Nanobody Variants Against Contactin-4

The target is a fibronectin type-III domain of human Contactin-4.

Target sequence: PPSQPPGNIIWNSSDSKIILNWDQVKALDNESEVKGYKVLYRWNRQSSTSVIETNKTSVELSLPFDEDYIIEIKPFSDGGDGSSSEQIRIPKISNA

Starting nanobody, numbered sequentially along its chain: EVQLVESGGGLVQPGGSLTLSCAASGSTSGIQDMAWYRQAPGKKRELVAGINRAGSATYMDSVKGRFTISRDNAKNSVYLQMNSLRAEDTAVYYCAAQKATYGILTPYWGQGTLVTVSS

This is the structural model for those sequences.
Amino acid sequence: PPSQPPGNIIWNSSDSKIILNWDQVKALDNESEVKGYKVLYRWNRQSSTSVIETNKTSVELSLPFDEDYIIEIKPFSDGGDGSSSEQIRIPKISNA
Amino acid sequence: EVQLVESGGGLVQPGGSLTLSCAASGSTSGIQDMAWYRQAPGKKRELVAGINRAGSATYMDSVKGRFTISRDNAKNSVYLQMNSLRAEDTAVYYCAAQKATYGILTPYWGQGTLVTVSS
């Protein structure tokens, strides 16, 4: 599996959506190619982790989010899931 | 597109019980999380209870022990059993769902059902 986590994770709010972007993970020599990314999210402390998959280096979360989100991103390959990023907290955006 | 339709709201006395139902229809493949939110007049909308695809539930503190969320994945439905109702539970209750597709998490909301707890 990929040994390097995604780097330079940033997020922006645009047009009532949250868009996260990160740098492509490059597999080391002798590692399987990165096939995509799993975006792990929780929408409060008590919920189980849910997963969004993508083959891009971005994910779109549409508003309104009425909760803080805790997000980690990890690459995956034929060899399995790689290392997760640090947790990213996206604070709730709506006052409703 | 996903459509959410709530039912079961109404007028109930303090201490009473009510069951809310929400059915999802349309392109329901990919629904991960379902939840009930509520909004009382003059207050912000708040999460009441949520449940993920595996059945793991969470509750706001004020409803723990009184409300139970459940879901039926075969019917694409979520339920909220509300017991020991109090005046402060009066609100419009909204069904919500989060649907995952590649690279996108999209929320869907119902139109709401009114619950009034009054003597």

All structures and binding changes described here are computational predictions, not laboratory observations.

Q: How would you characterise the binding outcome of T106V?

A: Predicted binding is impaired, so the starting design remains the incumbent. T106, in the binder's CDR3, only grazes target S62, yet with valine the complex cannot be modelled reliably. Losing the hydroxyl may matter, but so faint a contact does not explain the drop.

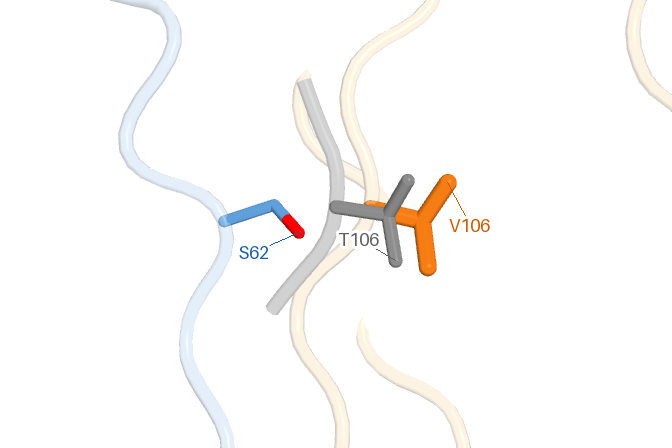
T106V beside target S62, with the old side chain gray, the new one orange and the target's residues blue. The close-ups each come from a single predicted structure, whose polar contacts are dashed; only those that persist from model to model count as bonds in the text.

Q: Should L105H be avoided?

A: Yes, predicted binding drops sharply. L105 in CDR3 rests against target Y41, I52 and L61, while its backbone hydrogen-bonds to those of target E60 and S62. The histidine design finds no dependable pose, probably because a polar ring suits this hydrophobic patch poorly.

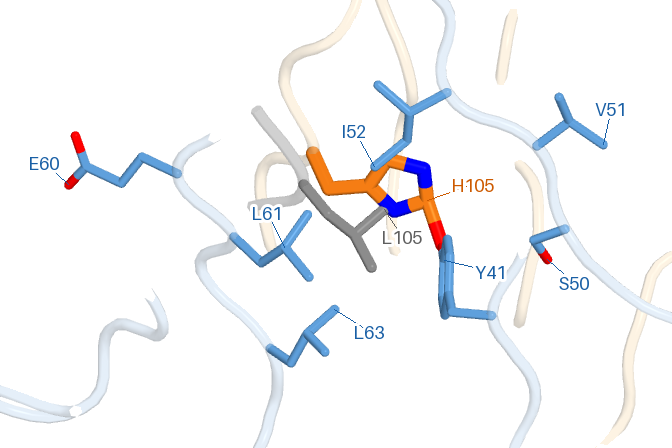
L105H among target residues including Y41, I52, E60 and L61.

Q: What is the verdict on L105Y?

A: Strongly detrimental to modelled binding. Leucine's fit against target Y41, I52 and L61 gives way to an uncertain placement of the binder. Tyrosine and histidine both carry flat, rigid rings, which suggests that shape matters here along with hydrophobicity.

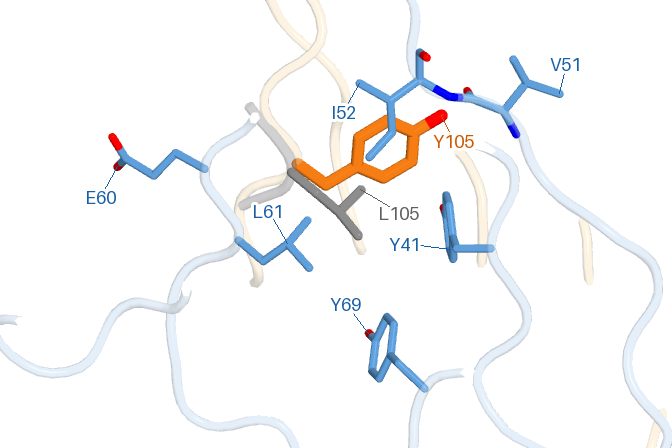
L105Y laid onto the earlier design's pose, near target Y41, I52, L61 and Y69.

Q: In summary, what does G50F do to binding?

A: It reduces predicted binding. G50 in CDR2 lightly brushes target W43, and the phenylalanine design has no well-defined bound arrangement. There may be too little room for a large ring beside the target's tryptophan.

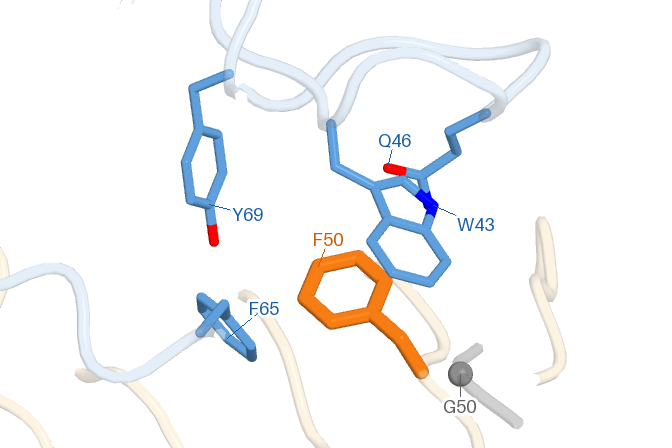
G50F with target W43, Q46, F65 and Y69.

Q: How does binding fare with L105P?

A: It is predicted to be impaired, and the pose is unresolved. Proline has no backbone NH to donate, so it probably disrupts the pairing with target E60 and S62 as well as shortening the reach toward the hydrophobic patch. It costs less than histidine or tyrosine, but leucine stays.

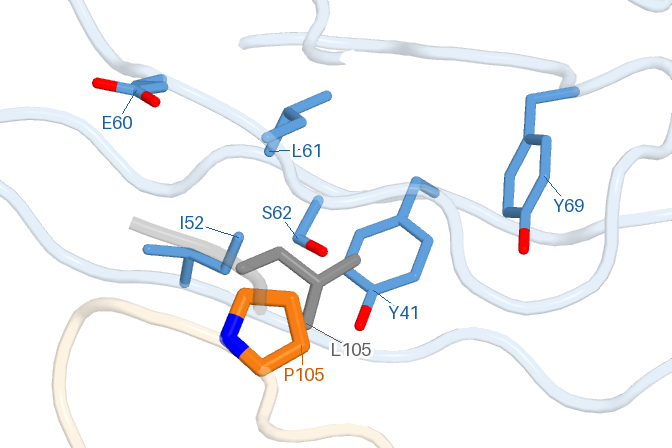
L105P near target Y41, I52, E60, L61 and S62.

Q: Is D33Y a replacement to avoid?

A: Yes, computed binding falls steeply. D33 in CDR1 hydrogen-bonds to target Y41 and S50 and lies against target W43. Tyrosine yields no trustworthy complex. A short carboxylate is well suited to accepting bonds from two hydroxyls, an arrangement a long aromatic side chain is unlikely to reproduce.

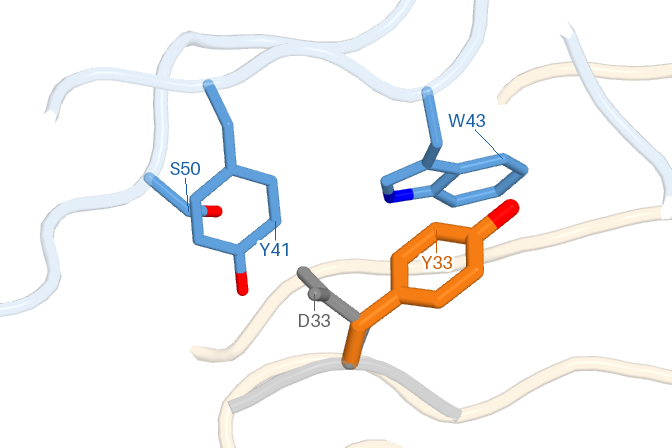
D33Y laid onto the earlier design's pose, with target Y41, W43 and S50.

Q: Verdict on Y102I?

A: Beneficial to predicted binding, and this design becomes the incumbent. Y102 in CDR3 leans on target E53 and T54, whereas isoleucine only skims them and target N55. Elsewhere, binder A100 gains packing against target I52, and binder N52 gains a hydrogen bond to the backbone of target S48. The smaller side chain may let the rest of the interface settle more closely.

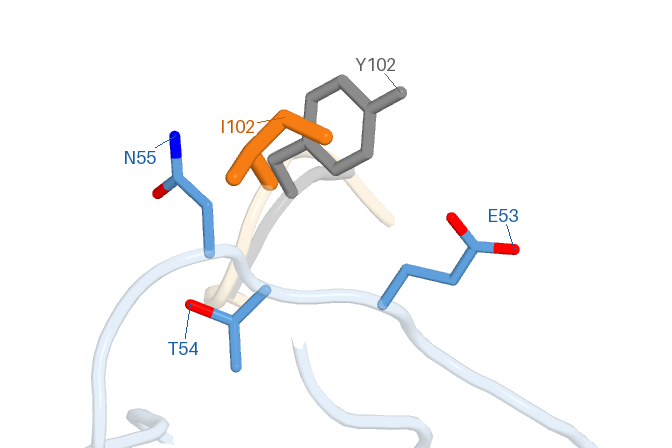
Y102I next to target E53, T54 and N55.

Q: What is the binding consequence of A35G?

A: Modelled binding is essentially unaltered, and the incumbent keeps its alanine. A35 in CDR1 contacts target F65, while glycine makes no lasting contact, and binder A100 also loses its packing on target I52. Neither contact appears decisive in this design.

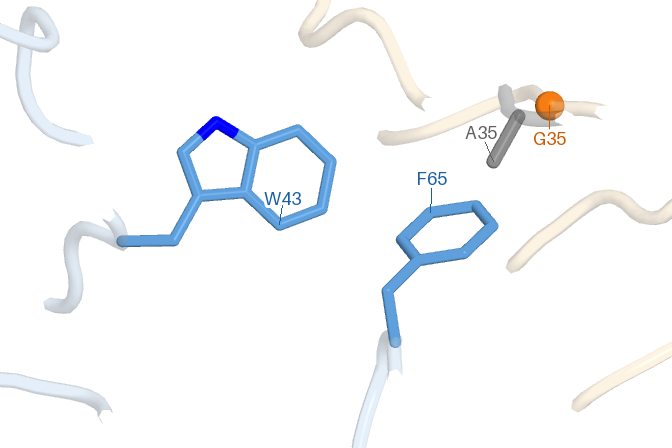
A35G with target W43 and F65.

Q: How would you characterise the effect of G103I?

A: Predicted binding is severely impaired. G103 in CDR3 forms backbone-to-backbone hydrogen bonds with target E53 and E60, and with isoleucine no convincing pose emerges. Glycine probably permits a close approach or a backbone bend that a bulky, branched residue cannot match.

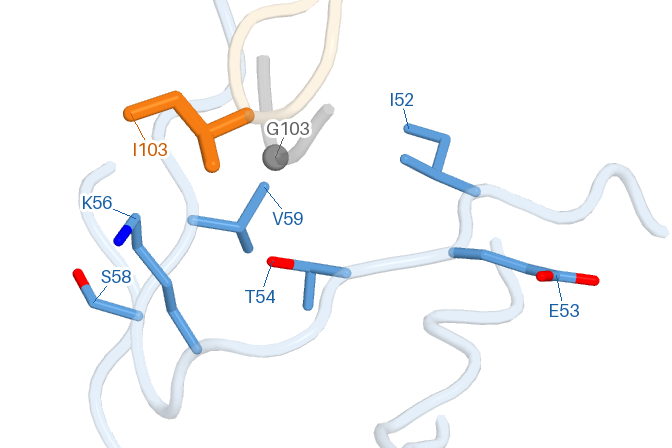
G103I among target residues including I52, E53, T54 and V59.

Q: Should N52Y be avoided?

A: Yes, a large drop in binding is expected. N52 in CDR2 hydrogen-bonds to both the side chain and the backbone of target S48. The tyrosine design cannot be placed with confidence, plausibly because its ring crowds a target loop that the compact amide fits.

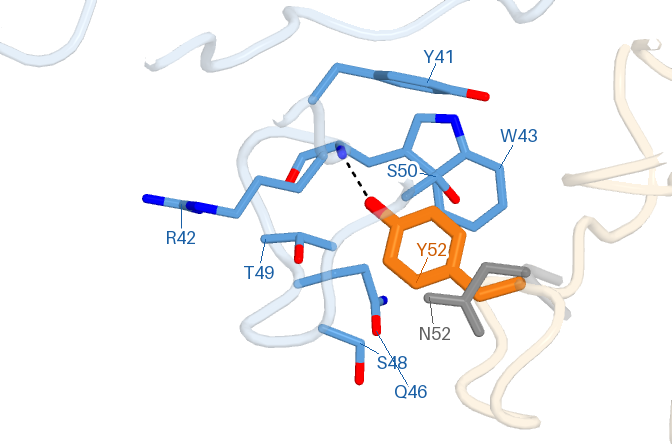
N52Y near target W43, Q46, S48 and S50.

Q: What is the verdict on Q98N?

A: Neutral in the prediction, so the incumbent stands. Q98 in CDR3 sits against target F65 and hydrogen-bonds to target Y69. The shorter asparagine only just reaches target S62, L63 and P64, while binder framework residue Y37 gains packing on P64. The glutamine's hydrogen bond seems dispensable, or else its loss is offset.

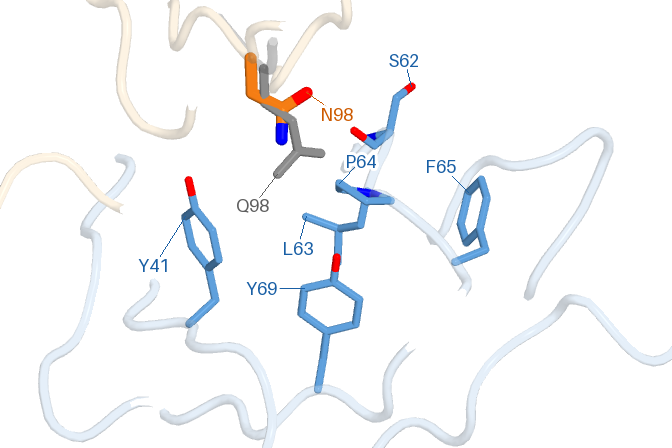
Q98N with target S62, L63, P64, F65 and Y69.

Q: In summary, what does N52T do to binding?

A: It reduces computed binding. Asparagine's hydrogen bonds to target S48 give way to glancing contacts with target Q46, S48 and S50. Binder D33 also loses its hold on target Y41, and binder S56 its backbone hydrogen bond to target Q46. With both a larger and a shorter residue faring worse, position 52 appears to need asparagine's particular reach and bonding geometry.

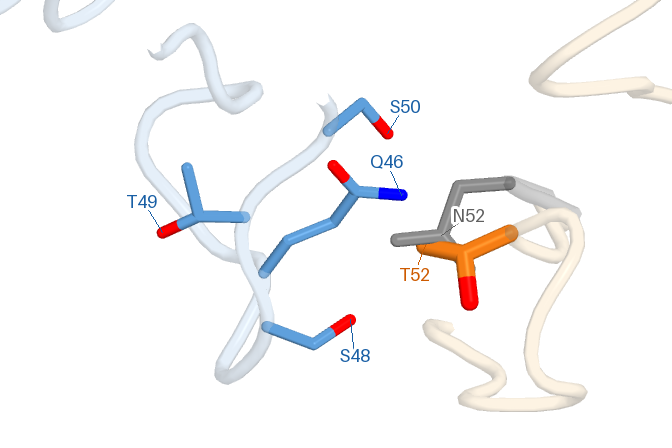
N52T beside target Q46, S48, T49 and S50.

Q: How does binding fare with P107A?

A: It is predicted to be about unchanged, and the incumbent stands. P107 in CDR3 rests on target S62, whereas alanine rests on target P64. Binder D33 loses its contacts with target Y41, and binder N52 its bond to the backbone of target S48. The contacts do not show why these losses cost so little.

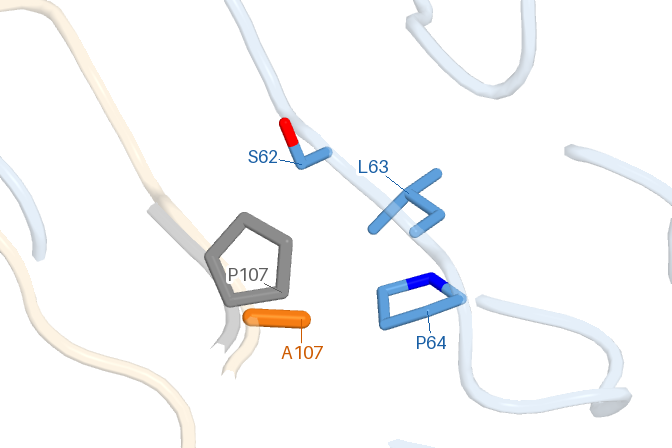
P107A with target S62, L63 and P64.

Q: Is Q98L a replacement to avoid?

A: No, it boosts predicted binding and joins Y102I in the incumbent. Leucine gives up glutamine's hydrogen bond to target Y69, keeps the contact with target F65 and adds one with target P64. Since polar asparagine is neutral here, the likely advantage is a hydrophobic side chain facing hydrophobic neighbours.

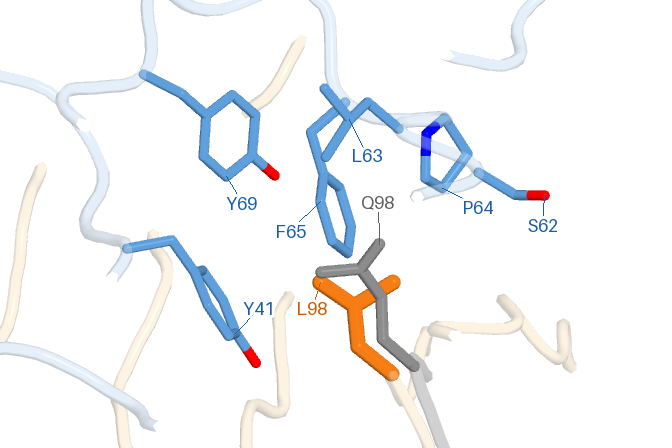
Q98L near target L63, P64, F65 and Y69.

Q: Verdict on P107A when it is made in the Y102I+Q98L design?

A: Strongly beneficial to modelled binding, making this the new incumbent. Here proline lies against target S62 and P64. Alanine keeps the P64 contact and forms a backbone-to-backbone hydrogen bond with S62, presumably using the NH that proline lacks. Binder L98 gains packing on target W43 and L63, and binder T58 bonds to the backbone of target N44. The same replacement is neutral alongside Q98, so its benefit appears to depend on L98.

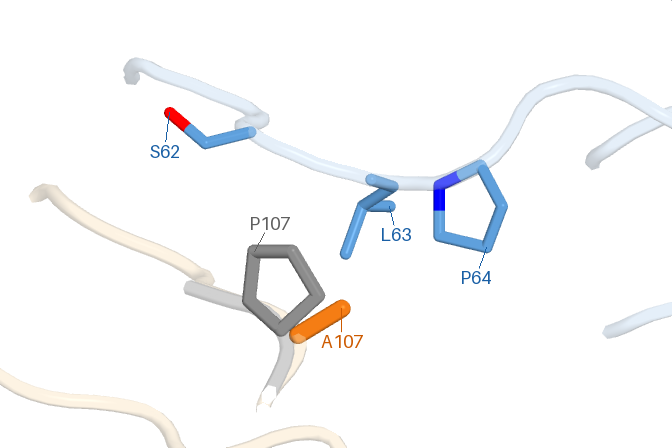
P107A beside target S62, L63 and P64.

Q: What is the binding consequence of M34V?

A: Predicted binding is reduced. At this CDR1 position, both methionine and valine make only marginal contact with target W43. Binder Q32 gains a hydrogen bond to target Y41, but binder T58 loses its bond to target N44, and binder L98 its packing on W43. Residue 34 usually points into a nanobody's core, so the effect may come indirectly through the loop's shape.

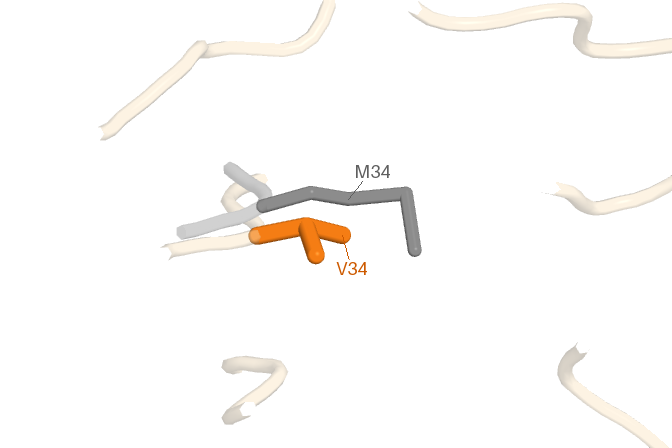
M34V, with no target residue close enough to be drawn.

Q: How would you characterise the outcome of Q32Y?

A: Computed binding is greatly impaired. Q32 in CDR1 only brushes target Y41, S50 and V51, while tyrosine presses on target V51 and I52 and bonds to the V51 backbone. Binder L98 and I102 pick up contacts too. However, binder S56 and T58 lose their bonds to the backbones of target S47 and N44, and L98 leaves target W43. The added contacts may come at the price of a more valuable grip on that target loop.

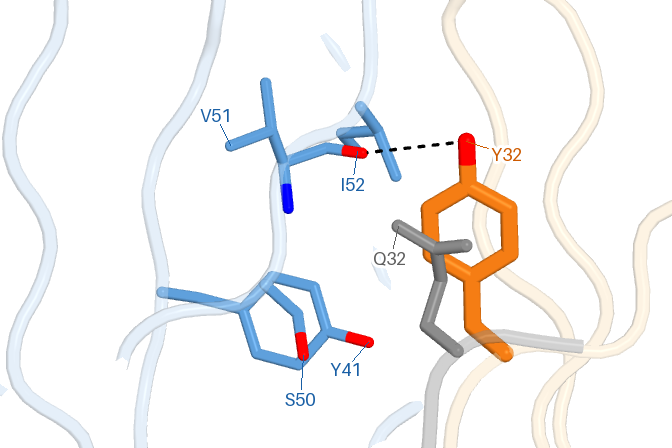
Q32Y with target Y41, S50, V51 and I52.

Q: Should D33V be avoided?

A: Yes, predicted binding drops heavily. Valine still lies against target Y41 and W43 but cannot make aspartate's hydrogen bonds to target Y41 and S50. Binder T58 and L98 again lose their contacts with target N44 and W43, and new ones from binder Q32 to target Y41 and binder K44 to target S94 do not compensate. Together with D33Y, this suggests that packing alone is not enough here.

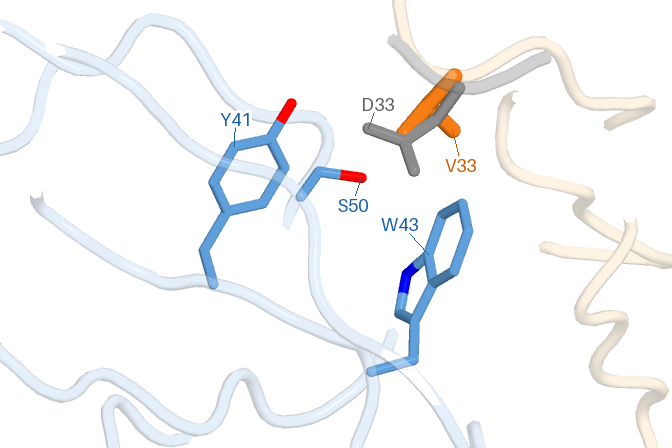
D33V beside target Y41, W43 and S50.

The best design overall is Y102I+Q98L+P107A, which is predicted to bind far better than the start and has a confidently modelled interface.

Final sequence: EVQLVESGGGLVQPGGSLTLSCAASGSTSGIQDMAWYRQAPGKKRELVAGINRAGSATYMDSVKGRFTISRDNAKNSVYLQMNSLRAEDTAVYYCAALKATIGILTAYWGQGTLVTVSS

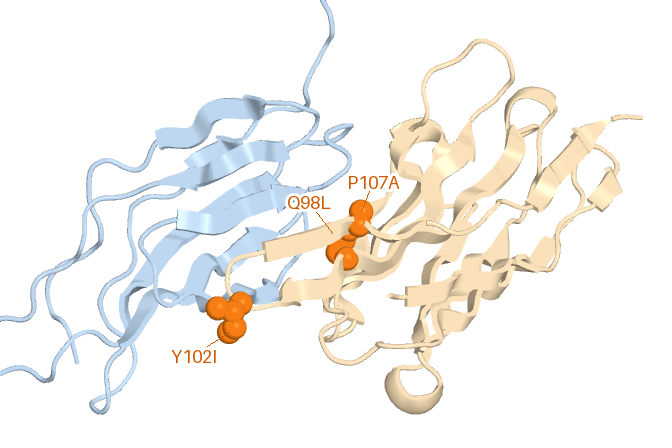
The whole final complex, with the target pale blue, the binder pale orange and the side chains that differ from the start as orange spheres.

The predictions favor a binder whose CDR3 pairs its backbone with target E53, E60 and S62. That calls for glycine at 103, leucine at 105 to cover target Y41, I52, L61 and L63, and alanine at 107 together with leucine at 98, which meets target W43 and L63. Isoleucine is preferred to tyrosine at 102 despite its lighter contact.

They also favor compact polar side chains at two binder positions: aspartate at 33 for target Y41 and S50, and asparagine at 52 for target S48. Binder S56 and T58 add hydrogen bonds along the target loop from N44 to S47, and binder D61 forms a salt bridge with target R45. Framework residues Y37 and W109 cover target P64, and L47 meets target W43, though none of these supporting positions is varied here.

The predictions disfavor the bulky replacements tried at binder positions 32, 33, 50, 52 and 103, rings at 105, threonine at 52, and valine at 33, 34 or 106. Extra contact at one residue is a poor guide when it disturbs the hydrogen bonds and packing elsewhere.